The starting design is a 122-residue nanobody that sits against strands and loops of its target, an MliC family protein from the Vibrio harveyi group. All structures here are computed, and every verdict on binding comes from those models rather than from measurement.

Target sequence: MKKHFPLLFVCTSAVLVGCASHSSQSYQDSFVCETGEAFQATLEQDVAHIMFNQKERTIPRVRSASGAKYISDDKAYRLFVKGSEALLMVEGESFRGCVKQ

Starting nanobody: QVQLVESGGGLVQAGGSLRLSCAASGRIPGIKVMGWFRQAPGKERDIVAAIRLPNDRTYYADSVKGRFTISRDNAKNTVYLQMNSLKPEDTAVYYCNAIFRPSKDSPYELSWGQGTQVTVSS

The two are predicted to dock like this:
Amino acid sequence: MKKHFPLLFVCTSAVLVGCASHSSQSYQDSFVCETGEAFQATLEQDVAHIMFNQKERTIPRVRSASGAKYISDDKAYRLFVKGSEALLMVEGESFRGCVKQ
Amino acid sequence: QVQLVESGGGLVQAGGSLRLSCAASGRIPGIKVMGWFRQAPGKERDIVAAIRLPNDRTYYADSVKGRFTISRDNAKNTVYLQMNSLKPEDTAVYYCNAIFRPSKDSPYELSWGQGTQVTVSS
């Protein structure tokens, strides 16, 4: 008689994995724009993670001759970074002179 | 160059208030934005608030909205951070900074203050 079903213990571990996805995102860089706005971003080789106006977006990198260029699939978000300076475009509005803090 | 000097930090009980000051000197023309940042032990430096010159448009991090107010005195080249309803989570070194551009065609430049400690006890 083997009545060891402690495998129900495995279901609790799966719940903890789900809770781990709750972790708040931290962003590597803060930017402040000459227009007075601020946003946070993590710039990766293939994507940028952006927090702007309480909204998080992950947008893909596209080919660029200089600096880094990120454009969302719907074209609503565009981020251009060269050195410590950036241009953020959201919903057709431009935020210029964004300086990495 | 722009030099920035913070003051007004200290120890305060939770629920209390402090006012930080940041005095700017040097090449004042061309300052576009001044801001406050904070760094708690073991954490990255985070934005707190910013103020655009000349029209005084303000920005606040969500964690401080309704409790903190950034303002400036143009005659003294000084920016203030009024901190009300302070919480232990507000404990950090607070840094002032400035983004400046001497002319339209100049690169943006960034200057930081040395920081002032704010400690909020329960």
């Amino acid at each position: 008689m083997k009545k060891h079903f402690p495998l129900l213990f495995v279901c609790t571990s799966a719940v903890l994995v789900g809770c781990a996805s709750h972790s708040s995102q931290s962003y590597q860089d803060s930017f402040v724009c000459e227009t007075g706005e601020a946003f946070q971003a993590t710039l990766e080789q293939d994507v940028a993670h952006i927090m702007f106006n309480q909204k998080e977006r992950t947008i893909p990198r596209v080919r660029s001759a200089s600096g880094a260029k990120y454009i969302s699939d719907d074209k609503a978000y565009r981020l251009f970074v060269k050195g410590s300076e950036a241009l953020l475009m959201v919903e057709g509005e431009s935020f210029r002179g964004c300086v990495k803090q | 160059q722009v030099q920035l000097v913070e003051s007004g930090g200290g120890l305060v009980q939770a629920g209390g208030s402090l006012r930080l000051s940041c005095a700017a000197s040097g090449r004042i023309p061309g300052i576009k934005v001044m801001g406050w940042f904070r760094q708690a032990p073991g954490k990255e430096r985070d934005i707190v608030a910013a103020i655009r010159l000349p029209n005084d448009r303000t920005y606040y991090a969500d964690s401080v909205k309704g409790r903190f107010t950034i303002s400036r005195d143009n005659a003294k080249n000084t920016v203030y951070l009024q901190m009300n309803s302070l919480k232990p989570e507000d404990t950090a070194v607070y840094y002032c900074n400035a983004i400046f551009r001497p002319s339209k065609d100049s690169p943006y430049e960034l200057s930081w203050g040395q920081g002032t400690q704010v400690t909020v006890s329960s």

Numbering runs sequentially along each chain, without an antibody scheme. In CDR1, K32 and V33 meet target E34, while in CDR2, R52, R57 and Y59 line target T35 to A38. In CDR3, I99 and Y108 share target V99, and the framework reaches target Q54 and Q101. Each mutant is compared with the baseline, the best design so far, and mutations are always in the binder.

Binder K32 rests on target E34, and binder Y59 on target A38. How would predicted affinity compare with K32H and Y59W? It is far lower, and no reliable bound arrangement emerges. Losing a positive charge beside a glutamate may hurt, as may the larger ring, but the effects cannot be separated.

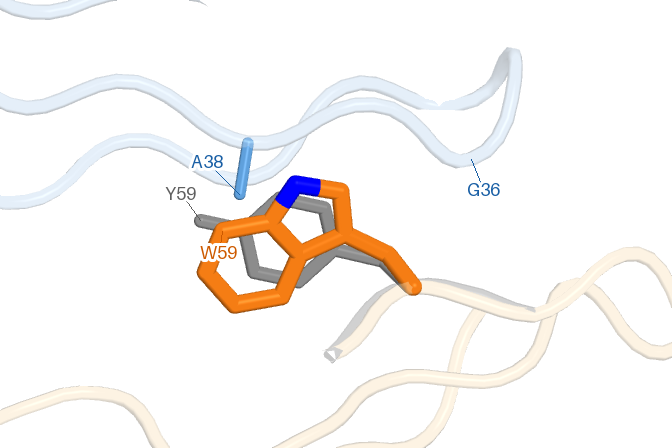
Y59W is overlaid on the baseline pose, with the old side chain gray, the new one orange, and target G36 and A38 blue. Throughout, dashed lines are the polar contacts of just the one model drawn; only those that persist from model to model count as bonds in the text.

Binder V33 touches target V32 and E34, and binder R57 forms a salt bridge with target E37. Would you keep a mutant with V33A and R57S? Drop it, since predicted binding suffers badly. Its placement is uncertain, perhaps because the shorter side chains give up both packing and a charge pair.

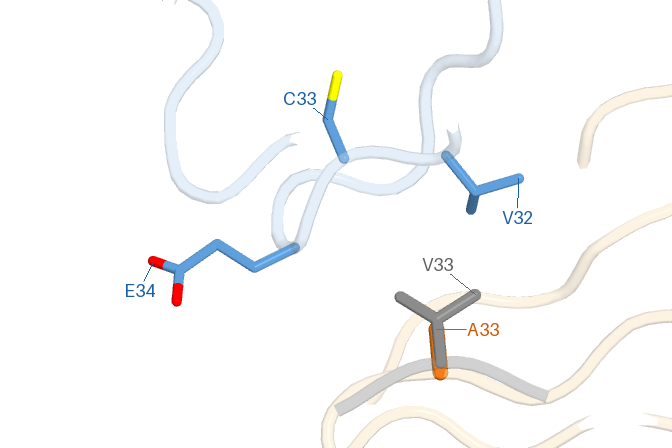
V33A is overlaid on the baseline pose near target V32, C33 and E34.

Are R57H and Y59Q, which replace the residues lying against target E37 and A38, deleterious to modelled binding? Yes, severely, and the complex is poorly defined. Histidine is shorter than arginine and mostly neutral, and glutamine has no ring to pack, so either could contribute.

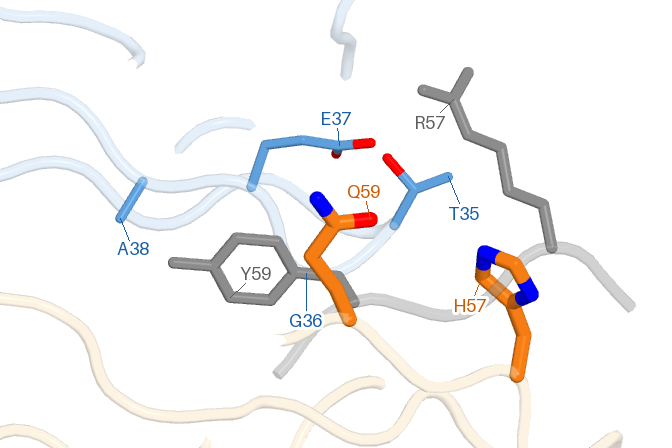
R57H and Y59Q appear with target T35, G36, E37 and A38.

Binder Y108 hydrogen-bonds to target E34 and also lies against target E85, G97 and V99. Would Y108F, with V33I beside target V32 and E34, tighten or loosen the predicted grip? They loosen it greatly, leaving no dependable pose. Even conservative mutations can matter: here the lost hydroxyl or the added bulk may be responsible.

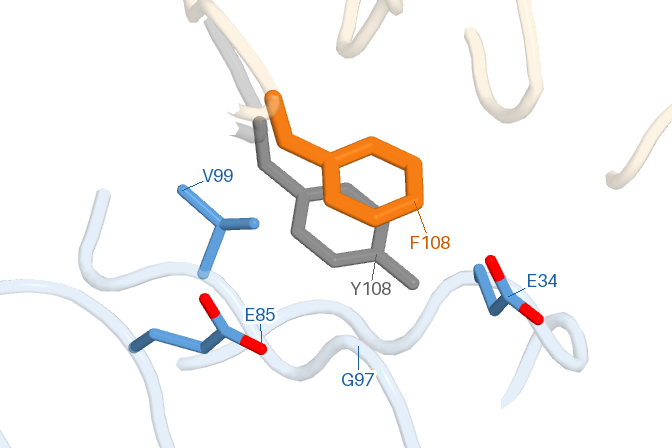
Y108F is overlaid on the baseline pose among target E34, E85, G97 and V99.

R57F alone replaces the partner of target E37. Is this mutant expected to bind less well than the baseline? Yes, much less well, with no trustworthy placement. Phenylalanine cannot form a salt bridge, which suggests that the starting pose relies on that charge pair.

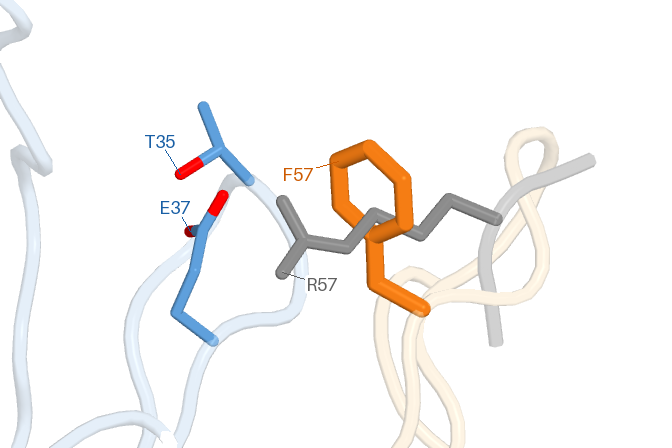
R57F is shown beside target T35 and E37.

Binder I99 lies against target V32 and V99, near the patch covered by binder Y108. Is I99V with Y108V an upgrade or a downgrade for computed binding? It is a large downgrade, and its contacts cannot be read reliably. Valine branches close to the backbone and may fit position 108 poorly, though this pair alone cannot show that.

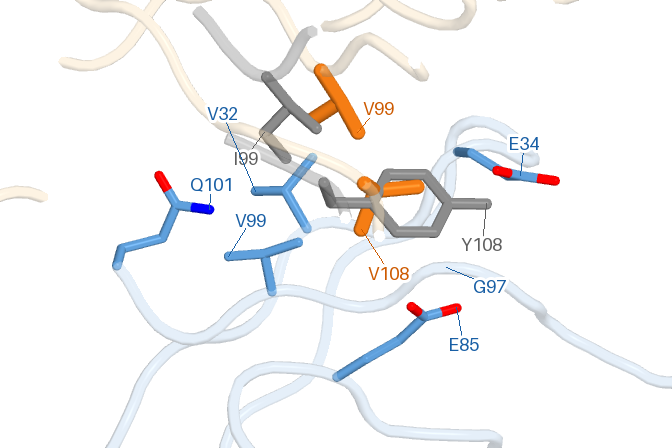
I99V and Y108V appear with target V32, E34, E85, G97 and V99.

Imagine changing only binder R52, which leans on target T35 and G36. How would predicted affinity compare after R52L? It falls far below the baseline, and no clear pose is found. A shorter, nonpolar side chain probably suits this loop's hydroxyl and backbone groups poorly.

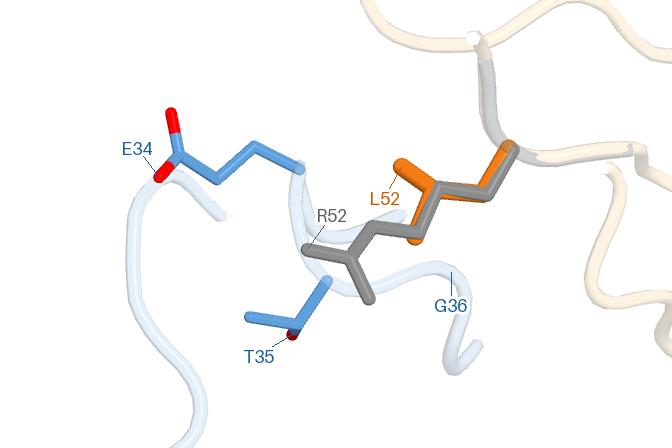
R52L is overlaid on the baseline pose by target E34, T35 and G36.

I99V and Y108A trim the residue on target V32 and V99 and remove the ring beside target E34 and E85. Would you keep this mutant? Keep it: predicted binding improves, and both mutations enter the baseline.

The pose shifts. Binder V99 touches target V32 and E34, while binder A108 rests on target G97 and makes a backbone hydrogen bond to target E85. Framework F37 moves from target Q101 to target V32 and A38, and framework I47 also reaches A38. Binder V33 leaves target V32, and binder R57 loses its salt bridge, which this pose apparently does not need. The mutant differs from I99V with Y108V only at position 108, so alanine clearly outperforms valine there, perhaps by letting the loop settle closer. The contribution of I99V remains unknown.

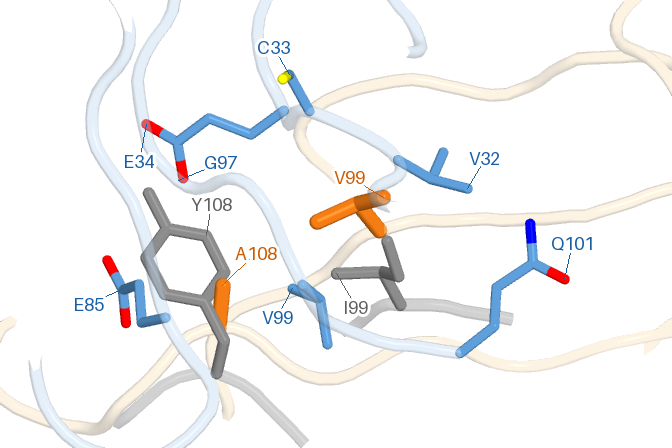
I99V and Y108A appear with target V32, E34, E85, G97 and V99.

In CDR3, L110 now nestles among target V32, V99 and Q101. Is L110R deleterious to predicted binding? Yes, strongly, and the nanobody has no well-defined position. The likely difficulty is placing a charge against two nonpolar valines.

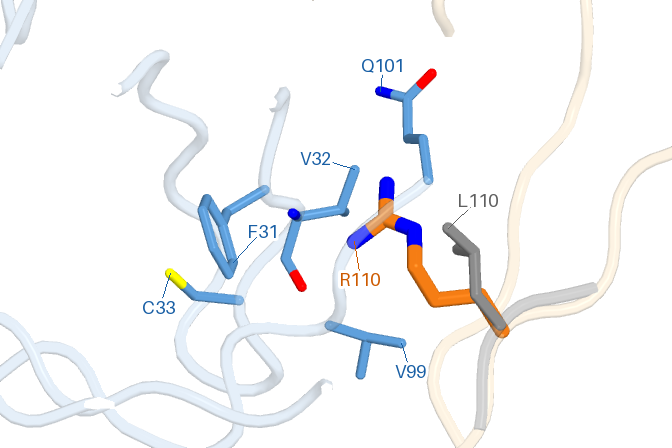
L110R is overlaid on the baseline pose near target V32, V99 and Q101.

Binder Y59 only grazes target G36 and N53, while binder A108 meets target E85 and G97. Would Y59N and A108K tighten or loosen the modelled grip? They loosen it sharply, with no convincing pose. Although acidic residues are nearby, lysine may be too long for the space alanine occupies. Y59N could also contribute.

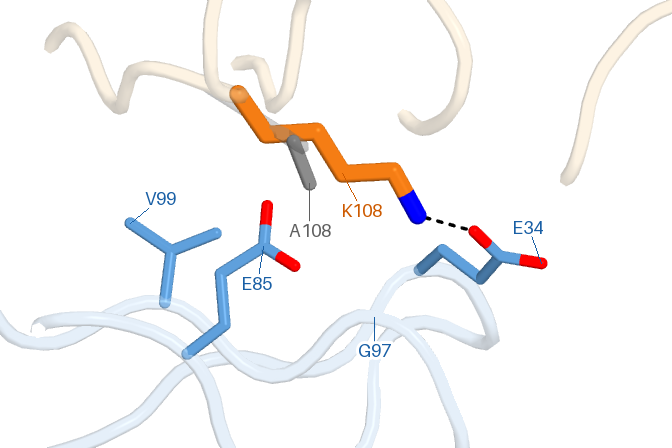
A108K is shown with target E34, E85, G97 and V99.

Binder V33 still touches target E34, and binder R57 has no lasting contact. Would a mutant with V33N and R57Y be expected to bind less well? Yes, less well. Binder N33 stays against target E34 and hydrogen-bonds to the backbone of target C33 and E34, binder V99 gains target C33, and binder Y57 finds no steady partner. These contacts do not explain the decline.

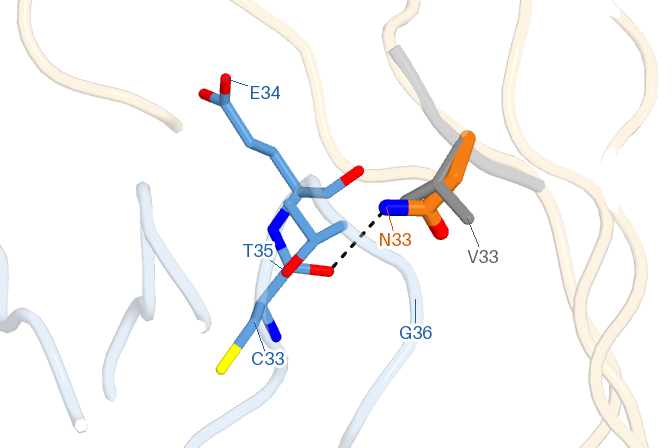
V33N appears beside target C33, E34, T35 and G36.

Y59G removes the CDR2 ring that brushes target G36 and N53. For predicted binding, is that an upgrade or a downgrade? It is an upgrade, and Y59G joins I99V and Y108A in the baseline. The glycine makes no persistent contact, so the benefit seems indirect. Perhaps removing a bulky, scarcely used side chain helps the neighbouring surface settle.

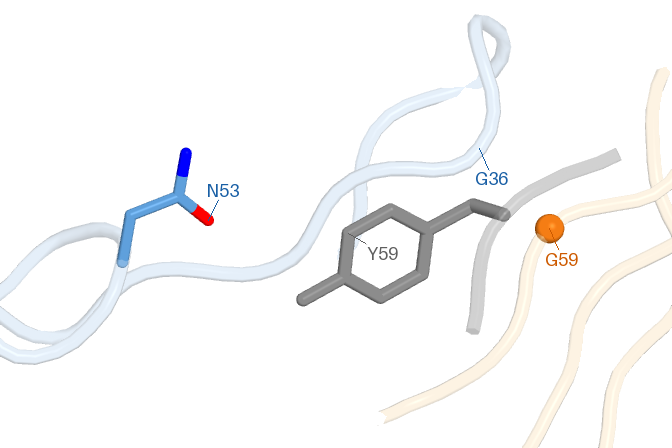
Y59G is shown near target G36 and N53.

Imagine combining I28T, at a CDR1 position with no regular target contact, with L110P, at the leucine on target V32, V99 and Q101. How would computed affinity compare? It is much lower. Binder T28 remains unengaged, and binder P110 keeps only target V99. Binder N97 gains a hydrogen bond to target Q101, but binder F37, A50 and A108 lose target A38, G36 and G97, respectively. Proline, short and restrictive for the backbone, is the likelier cause, though it is not tested alone.

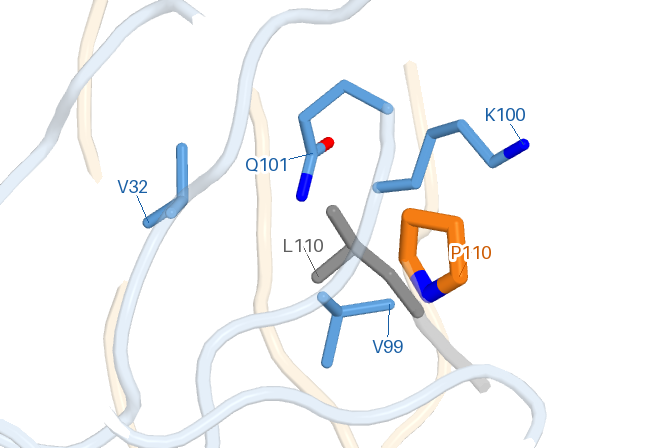
L110P appears with target V32, V99, K100 and Q101.

V33W and A108R replace the valine on target E34 and the alanine by target E85 and G97. Would you keep this mutant? Drop it, because modelled binding suffers greatly and the pose becomes unreliable. Either large side chain could crowd the interface.

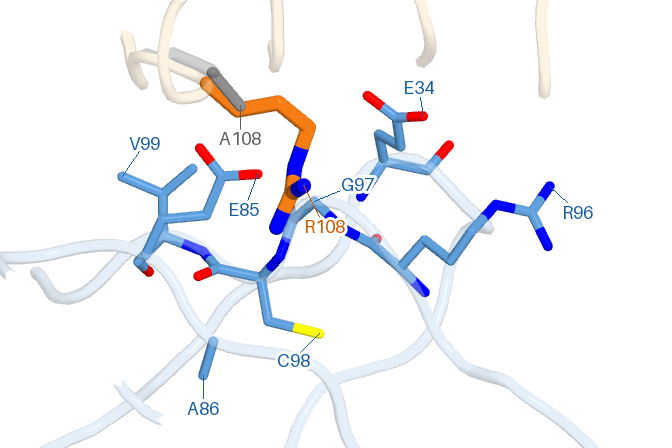
A108R is overlaid on the baseline pose among target E34, E85, G97 and V99.

Binder P107 lightly touches target E85, the hydrogen-bond partner of binder A108. Are P107G and A108S deleterious to predicted binding? Yes, heavily, with no clear docking. Glycine may make CDR3 too flexible, or serine's hydroxyl may fit poorly against target G97.

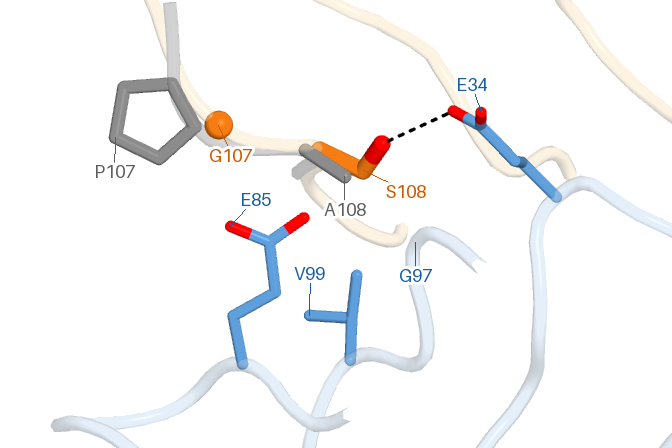
P107G and A108S appear with target E34, E85, G97 and V99.

In CDR3, R101 forms salt bridges with target E34 and E85, while L110 covers target V32, V99 and Q101. Would R101G and L110H tighten or loosen the expected grip? They loosen it greatly, leaving the arrangement unresolved. Lost charge pairing and a polar ring on the valines are both plausible causes.

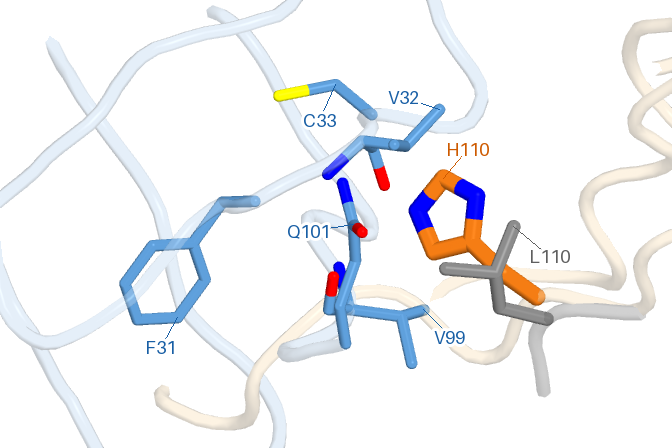
L110H is overlaid on the baseline pose near target V32, V99 and Q101.

V33K puts a positive charge where valine touches target E34. Is this mutant predicted to bind less well? Yes, far less well, and no credible pose results. A nearby opposite charge is evidently not enough, and this position may need valine's compact, nonpolar shape.

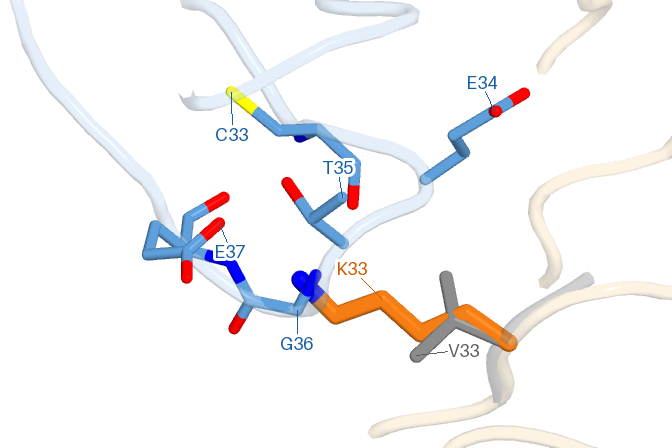
V33K is overlaid on the baseline pose along target C33 to E37.

Binder A108 sits by target E85 and G97, and binder E109 just skims target V99. Is A108R with E109T an upgrade or a downgrade for computed binding? It is a steep downgrade, with no dependable contacts to inspect. Crowding at position 108 again fits, although E109T cannot be excluded.

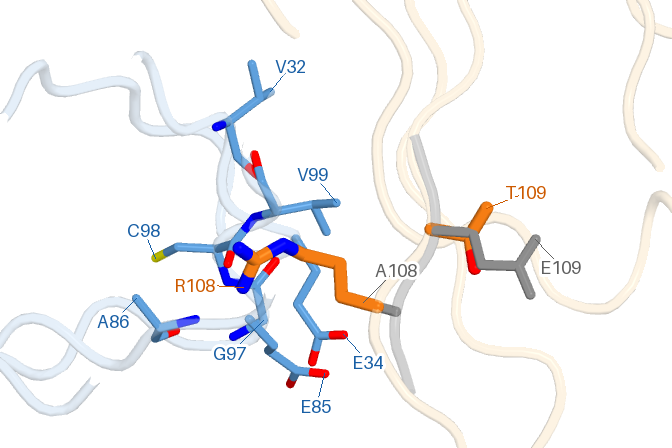
A108R and E109T are overlaid on the baseline pose near target E34, E85, G97 and V99.

Binder R52 rests on target T35 and hydrogen-bonds to its backbone, while binder V99 touches target V32 and E34. How would predicted affinity compare with R52Y and V99R? It is far lower, and the placement is uncertain. Tyrosine may lose the hydrogen bond, and arginine may overfill the space beside target V32.

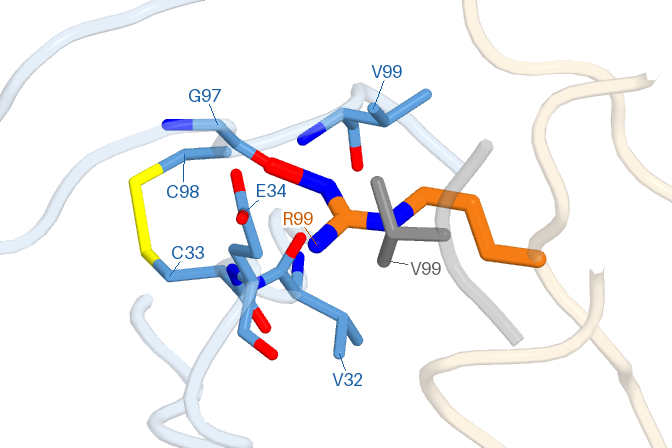
Binder mutation V99R appears with target V32, E34, G97 and V99.

The best design overall carries Y59G, I99V and Y108A. It is predicted to bind far better than the start, although its modelled interface is only moderately certain.

Final nanobody: QVQLVESGGGLVQAGGSLRLSCAASGRIPGIKVMGWFRQAPGKERDIVAAIRLPNDRTGYADSVKGRFTISRDNAKNTVYLQMNSLKPEDTAVYYCNAVFRPSKDSPAELSWGQGTQVTVSS

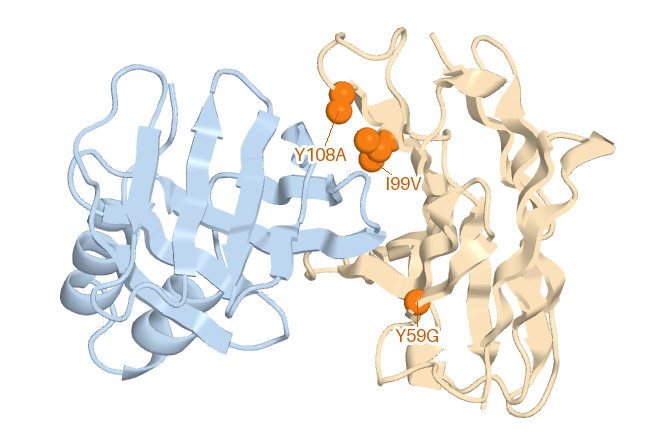
The final complex shows the target in pale blue and the binder in pale orange, with side chains that differ from the start as orange spheres.

The predictions favor nonpolar cover for this target's strands: binder F37, V99, L110 and W112 around target V32, binder L110 on target V99, and binder F37 and I47 on target A38. At the loops, they favor binder R101 pairing with target E34 and E85, binder R52 reaching the backbone of target T35, and binder K32 and a compact V33 against target E34. Small residues do best at two binder positions, alanine at 108 and glycine at 59.

The models argue against a positive charge at binder position 33 or 110 and leucine at 52. Paired mutations also cast doubt on long side chains at 108 and proline at 110. A close fit appears to matter more here than adding a positive charge wherever the target offers a glutamate.